This site poses a problem of mixed chemistry: acidic and basic side chains lie among small polar residues and hydrophobic patches, and a binder must cover them without stranding a charge. The target is a PAAR domain-containing protein from Pseudomonadota, and the binder is a nanobody.

Target sequence: MLNNNVIVKGDITSHGGEVLEGCDDIQVEGIPVALIGHRVSCPRCEGTFLIEAGGATLQVNGRPVALEGMHTSCGAQLLARKKSLNARS

Starting nanobody: QVQLQESGGGLVQAGGSLRLSCAASGRTFSISRMGWFRQAPGKEREFVATIRWRTDDPYYTDSVKGRFTISRDNAKNTVYLQMNSLKPDDTAVYYCAARVEIRTGGRPRGVKYYWGQGTQVTVSS

Structure prediction before any mutation:
């Protein structure tokens, strides 16, 4: 199966927004990994939105991790800045 | 509480270069990020580049990687966009944006965006 890069707090969206939250329990290079339901800012849609569910199988406390290519509730696509950790999509 | 003024747009031939500037004024202390967006006629405003204000940590949309460079000058409260190898598809109004942290009692509450008025960039073939 294809693996996508993991999204972390601070990653940017296709709308120029930023992932505002992450789970301290799992980190990539010291940066908390984002999960579904975490908040994302969006300058284009002027607000704060949520990471929506995708196909990720890796979970933290029952919540799937966010992967590159997944979307927020405003339709922005999550983009990974760090290419060092992949998870199964 | 933050005002942004873009400059440096204009008409340029394909393959040419332009440098955009965006000067911030007002309550600039709380700016956490600045960026550039663009809007072509009949299209949604799209993200181009962003940079963290306190660290030199740029990020670019794929269509401009390797051609555009975002940078900042903290002494002048100014962000720049160096645009090289321009293509007709880069034609748009370019907007500067500043992201301001909102805090209550020292706790983060969210963010607010401020926008400039835009500067026109036209790339002729």
């Amino acid at each position: 199966m294809l693996n996508n890069n993991v999204i972390v707090k601070g990653d940017i969206t296709s709308h120029g927004g930023e992932v505002l939250e992450g789970c301290d329990d799992i980190q990539v290079e010291g940066i908390p990994v984002a999960l579904i339901g975490h908040r994302v800012s969006c300058p284009r849609c002027e607000g704060t939105f949520l990471i929506e569910a995708g196909g990720a199988t890796l979970q933290v406390n029952g919540r799937p991790v966010a992967l590159e290519g997944m979307h927020t509730s405003c339709g922005a696509q999550l983009l990974a800045r760090k290419k060092s950790l992949n998870a199964r999509s | 509480q933050v005002q942004l003024q873009e400059s440096g747009g204009g008409l340029v031939q394909a393959g040419g270069s332009l440098r955009l500037s965006c000067a911030a004024s007002g309550r600039t202390f709380s700016i956490s990020r600045m960026g550039w967006f663009r809007q072509a006629p009949g299209k949604e405003r799209e993200f181009v580049a962003t940079i963290r204000w306190r660290t030199d940590d740029p990020y670019y949309t794929d269509s401009v990687k390797g051609r555009f460079t975002i940078s900042r000058d903290n002494a002048k409260n100014t962000v720049y966009l160096q645009m090289n190898s321009l293509k007709p598809d880069d034609t748009a109004v370019y907007y500067c944006a500043a992201r301001v942290e909102i805090r209550t009692g020292g706790r983060p509450r969210g963010v607010k965006y401020y926008w400039g008025q835009g500067t026109q960039v036209t790339v002729s073939s």

Every structure here is predicted, and every verdict on binding is inferred from those structures rather than measured. Numbering is sequential along each chain, not by an antibody scheme. All replacements are in the nanobody, and each variant is compared with the template, the best design so far.

## Variant 1

What follows from R99S and P108S, both in CDR3?

Prediction: The pair is favored by the calculation and enters the template. S99 gives up arginine's salt bridge to target E18, while S108 grazes target L20 and R39. Binder R33 now packs against target E18, and binder V111 against target S41. A smaller residue at 99 may let its neighbors settle closer, but neither replacement is tested alone.

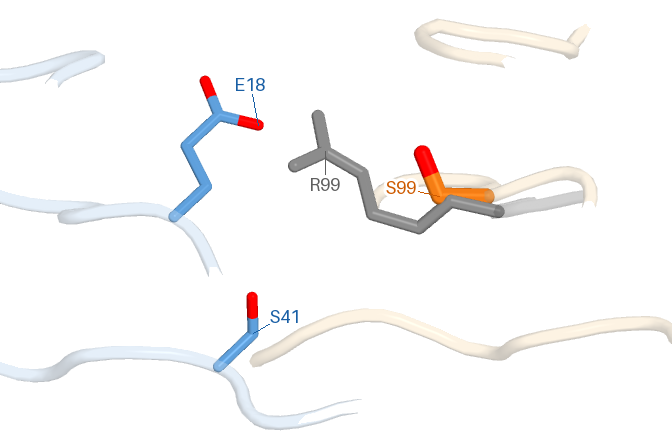
R99S near target E18 and S41, with the old side chain gray, the new one orange and target residues blue. Throughout, dashed lines are the polar contacts of just the one model drawn; the text follows the consensus of the predictions, so the two can differ.

## Variant 2

How do R52K and P58A in CDR2 fare with R109A in CDR3?

Prediction: The variant comes out behind. K52 and A109 remove like-charge pairings with target R81 and R39, but binder R103 and R107 form new ones with target K9 and R39. Packing against target E18 and C42 also loosens. Repulsion seems to be relocated rather than relieved.

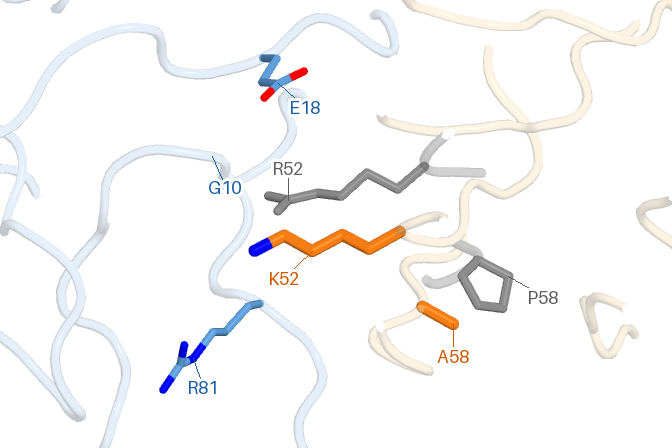
R52K and P58A with target G10, E18 and R81.

## Variant 3

What if P58A and R109A come without R52K?

Prediction: This pair is also disfavored. The pose shifts, and although binder V111 reaches target E18, binder R33 and Y113 lose their packing on target E18 and C42. The setback therefore does not require R52K.

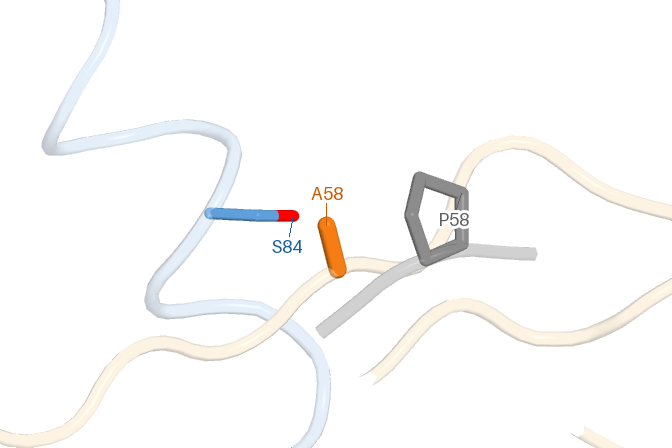
P58A beside target S84.

## Variant 4

What does Y113V do in CDR3?

Prediction: It comes out far behind, with no reliable docking arrangement. The tyrosine hydrogen-bonds to target S41 and lies against S41, C42 and P43. Valine, short and without a hydroxyl, presumably cannot span that surface.

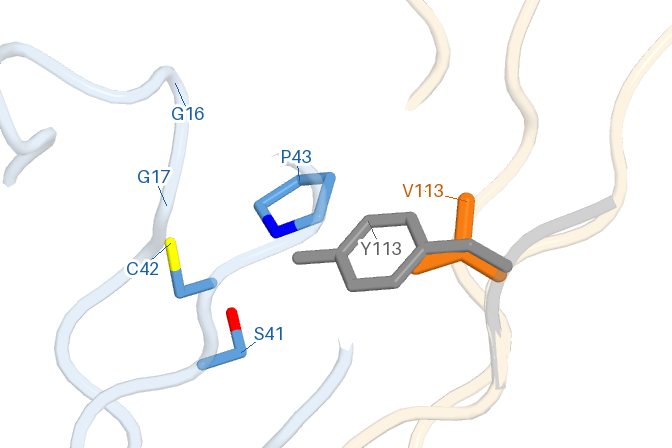
Y113V with target G16, G17, S41, C42 and P43.

## Variant 5

How do R52K and P58A fare alongside E101H in CDR3?

Prediction: The calculation favors all three together, and they join the template. Where glutamate made no lasting contact, H101 hydrogen-bonds to target E18, although binder R33 loses its hold on that residue. K52 avoids target R81, and binder Y59 gains a hydrogen bond to target D11. Trading an acid for a donor near a carboxylate makes chemical sense, but E101H is not isolated.

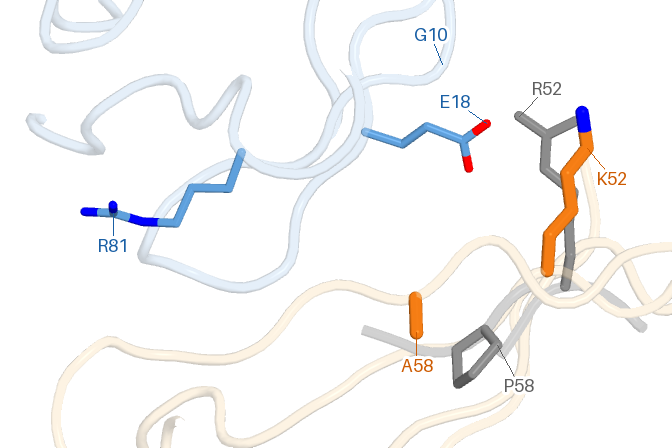
R52K and P58A with target G10, E18 and R81.

## Variant 6

What is the effect of D56G in CDR2?

Prediction: It comes out about level, and the template stays. Neither residue contacts the target steadily. Binder R33 gains a salt bridge to target E18 and a hydrogen bond to the target G10 backbone, without net benefit.

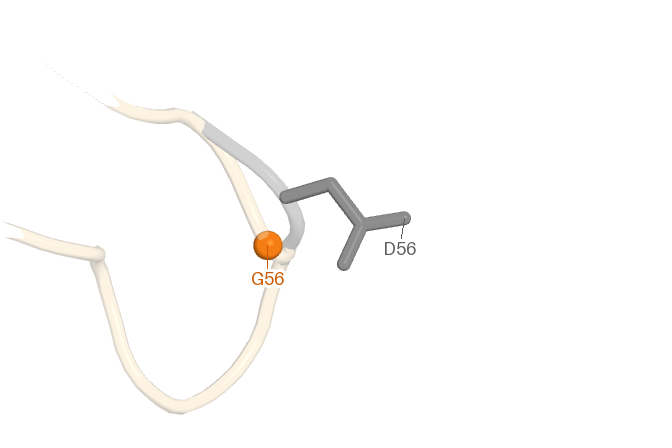
D56G, with no target residue close enough to draw.

## Variant 7

What happens with V111D in CDR3?

Prediction: The calculation disfavors it. Aspartate keeps valine's packing on target S41 and adds a hydrogen bond, but brings negative charge close to target E18. Binder H101 loses its bond to that glutamate. Repulsion probably outweighs the gains, including a restored salt bridge from binder R33.

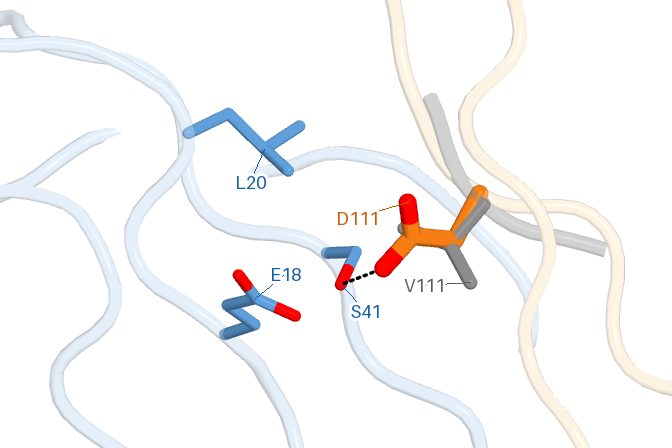
V111D with target E18, L20 and S41.

## Variant 8

How does H101Y compare with the template?

Prediction: Tyrosine comes out behind. It preserves the hydrogen bond to target E18 and adds packing there, while binder R33 regains its salt bridge. The contacts do not explain this result.

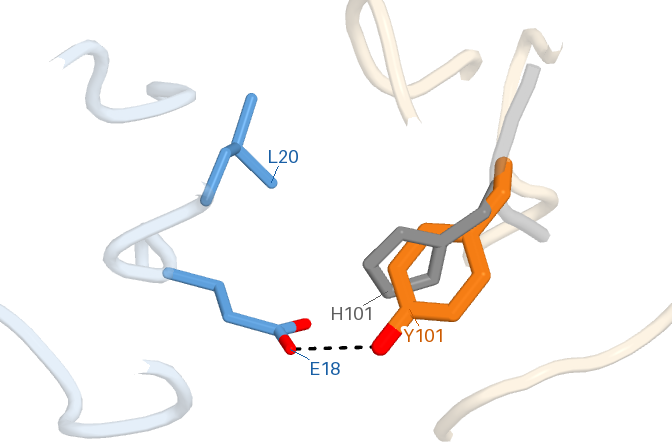
H101Y with target E18 and L20.

## Variant 9

What comes of combining R33D in CDR1 with Y59Q and Y113M?

Prediction: The combination is strongly disfavored, and the complex cannot be placed with confidence. In the template, binder R33 and Y59 cover target I12, and binder Y113 covers target P43. Removing both rings while adding an acid near target E18 offers several possible causes.

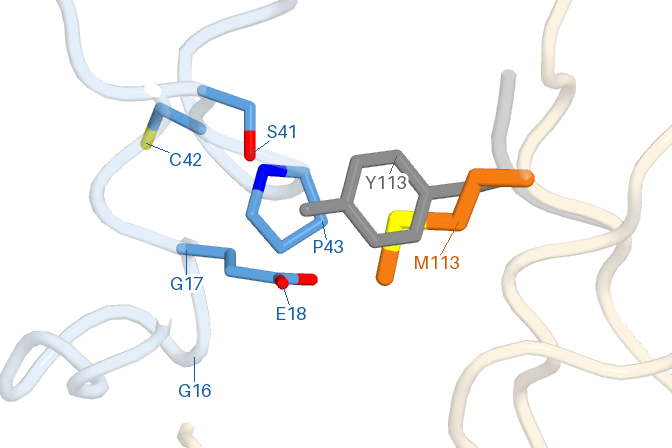
Y113M, superimposed on the template's pose, with target G16, G17, E18, S41, C42 and P43.

## Variant 10

What about Y59F with Y113N?

Prediction: This variant falls far behind, without a dependable pose. Phenylalanine lacks the hydroxyl that bonds to target D11, and asparagine lacks the ring that rests on target P43. Variant 4 makes position 113 the likelier cause.

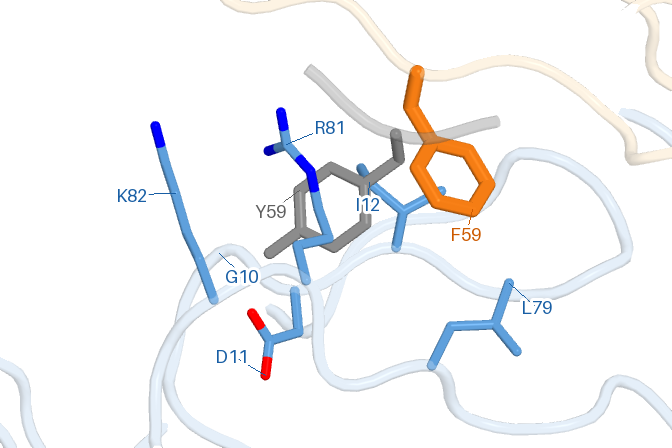
Y59F with target G10, D11, I12, L79, R81 and K82.

## Variant 11

What does M34V do in CDR1?

Prediction: It comes out ahead and becomes part of the template. Neither side chain holds a contact with the target, yet neighboring binder R33 now packs on target E18, and binder S99 hydrogen-bonds to it. Position 34 usually faces a nanobody's core, so valine may act by repositioning the loops.

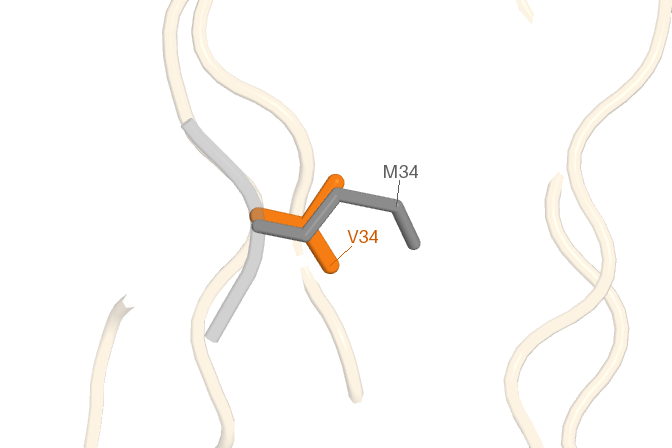
M34V, with no target residue close enough to draw.

## Variant 12

How does R33K fare with R109A?

Prediction: The calculation strongly disfavors the pair. K33 still touches target I12, exchanges packing on target E18 for a salt bridge, and bonds to the target G10 backbone. A109 no longer brushes target L20, and binder Y59 leaves target L79. These modest changes hardly explain so large a drop, though every variant containing R109A has fallen behind.

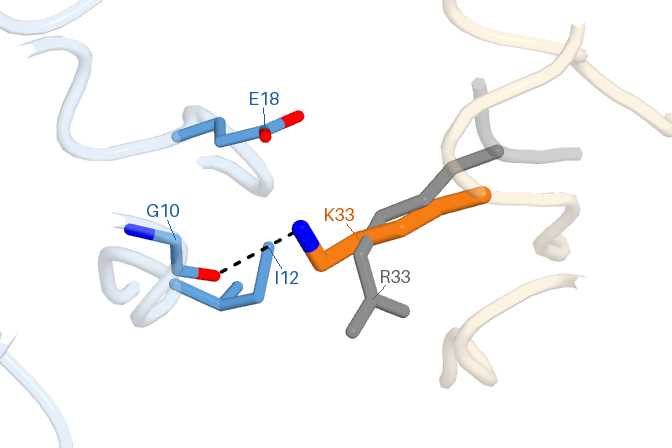
R33K with target G10, I12 and E18.

## Variant 13

What results from R33L, Y59R and Y113V together?

Prediction: They come out far behind, and no trustworthy pose emerges. Arginine at 59 would put positive charge near target R81, and leucine at 33 offers target E18 no polar partner. Y113V alone already has this outcome, so the other two cannot be judged.

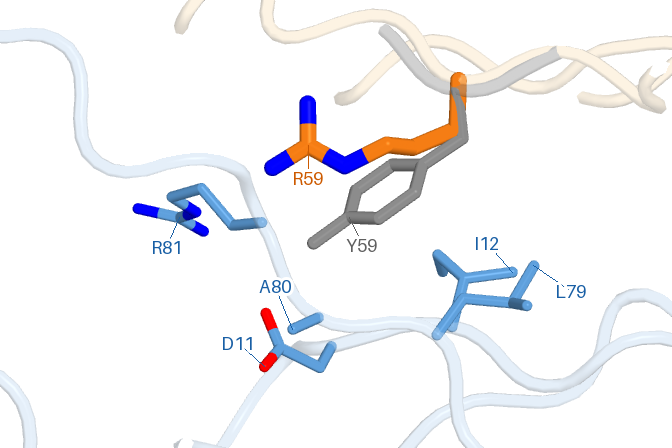
Y59R, superimposed on the template's pose, with target D11, I12, L79, A80 and R81.

## Variant 14

What is the effect of Y113A alone?

Prediction: Alanine is heavily disfavored, leaving the docking uncertain. A methyl group can supply neither tyrosine's hydrogen bond to target S41 nor its broad cover of target P43, which suggests these contacts anchor the interface.

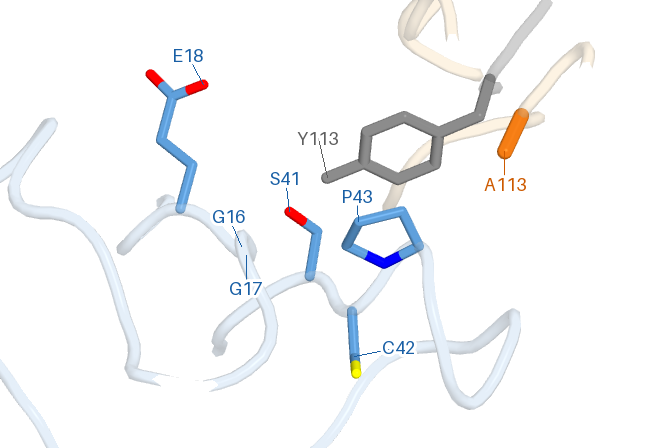
Y113A with target G16, G17, E18, S41, C42 and P43.

## Variant 15

How do D57E and Y59F in CDR2 fare with S108A?

Prediction: The variant roughly ties with the template, which stays. E57 preserves the salt bridge to target R81, and A108 remains peripheral. F59 loses the hydrogen bond to target D11 but still packs on target I12, L79 and R81. In this combination, the ring appears to matter more than its hydroxyl.

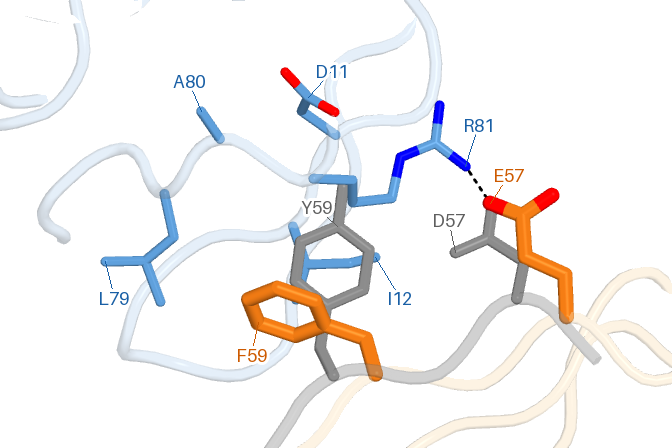
Y59F and D57E with target D11, I12, L79, A80 and R81.

## Variant 16

What follows from Y59E with G110Q and Y113H?

Prediction: The set lands far behind, in a shifted pose. Of tyrosine's target partners, E59 keeps only I12. H113 still touches target P43 but loses S41, while Q110 merely skims target R39. Both tyrosine sites lose contacts, and their shares of the cost cannot be separated.

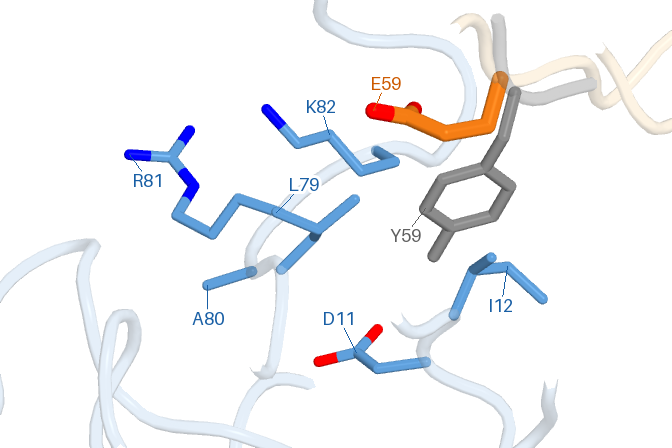
Y59E with target D11, I12, L79, A80, R81 and K82.

## Variant 17

What happens when D57K accompanies Y59L?

Prediction: Both together are strongly disfavored. Reversing the charge at 57 removes the salt bridge to target R81. L59 retains target I12 but loses D11, L79 and R81. The contrast with variant 15 suggests that this patch prefers an acid paired with an aromatic ring.

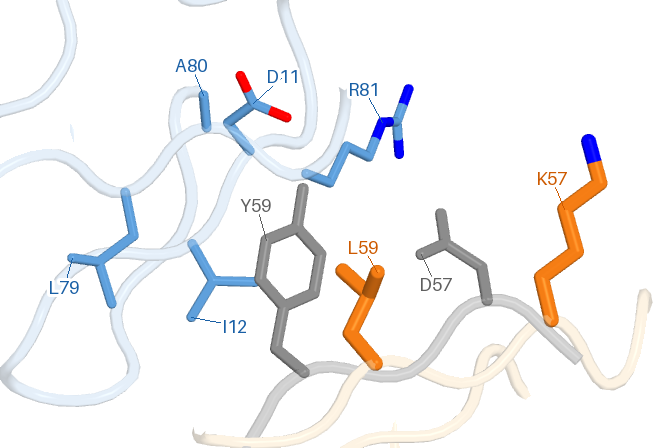
Y59L and D57K with target D11, I12, L79, A80 and R81.

## What this target wants

The best design is variant 11, carrying M34V, R52K, P58A, R99S, E101H and P108S. It comes out far ahead of the start in the prediction, with a confidently modelled interface.

Final nanobody: QVQLQESGGGLVQAGGSLRLSCAASGRTFSISRVGWFRQAPGKEREFVATIKWRTDDAYYTDSVKGRFTISRDNAKNTVYLQMNSLKPDDTAVYYCAASVHIRTGGRSRGVKYYWGQGTQVTVSS

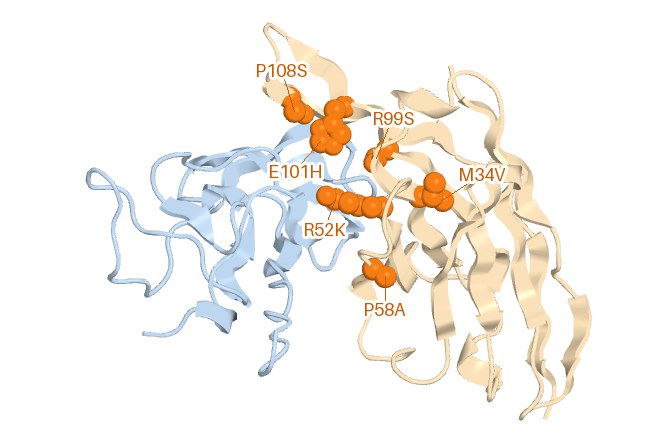
The final complex, with the target pale blue, the binder pale orange and side chains that differ from the start as orange spheres.

The predictions favor two aromatic anchors on the binder. Y113 bonds to target S41 and covers P43, and every variant replacing it falls far behind. Position 59 suits tyrosine, or perhaps phenylalanine, against target I12, L79 and R81, with an acid at binder 57 to pair with that arginine. Binder framework residues F37, F47 and W115, never varied, add packing across target I12, H15, G16 and P43.

Around target E18, the favored binder arrangement is compact hydrogen-bond donors at 99 and 101, packing from R33, and uncharged V111, with V34 apparently helping indirectly. The calculations argue against an acid at 111, tyrosine at 101, and combinations that remove R109 or reverse the charge at 57. They also caution against chasing salt bridges to target E18, since restoring one never brings a variant out ahead.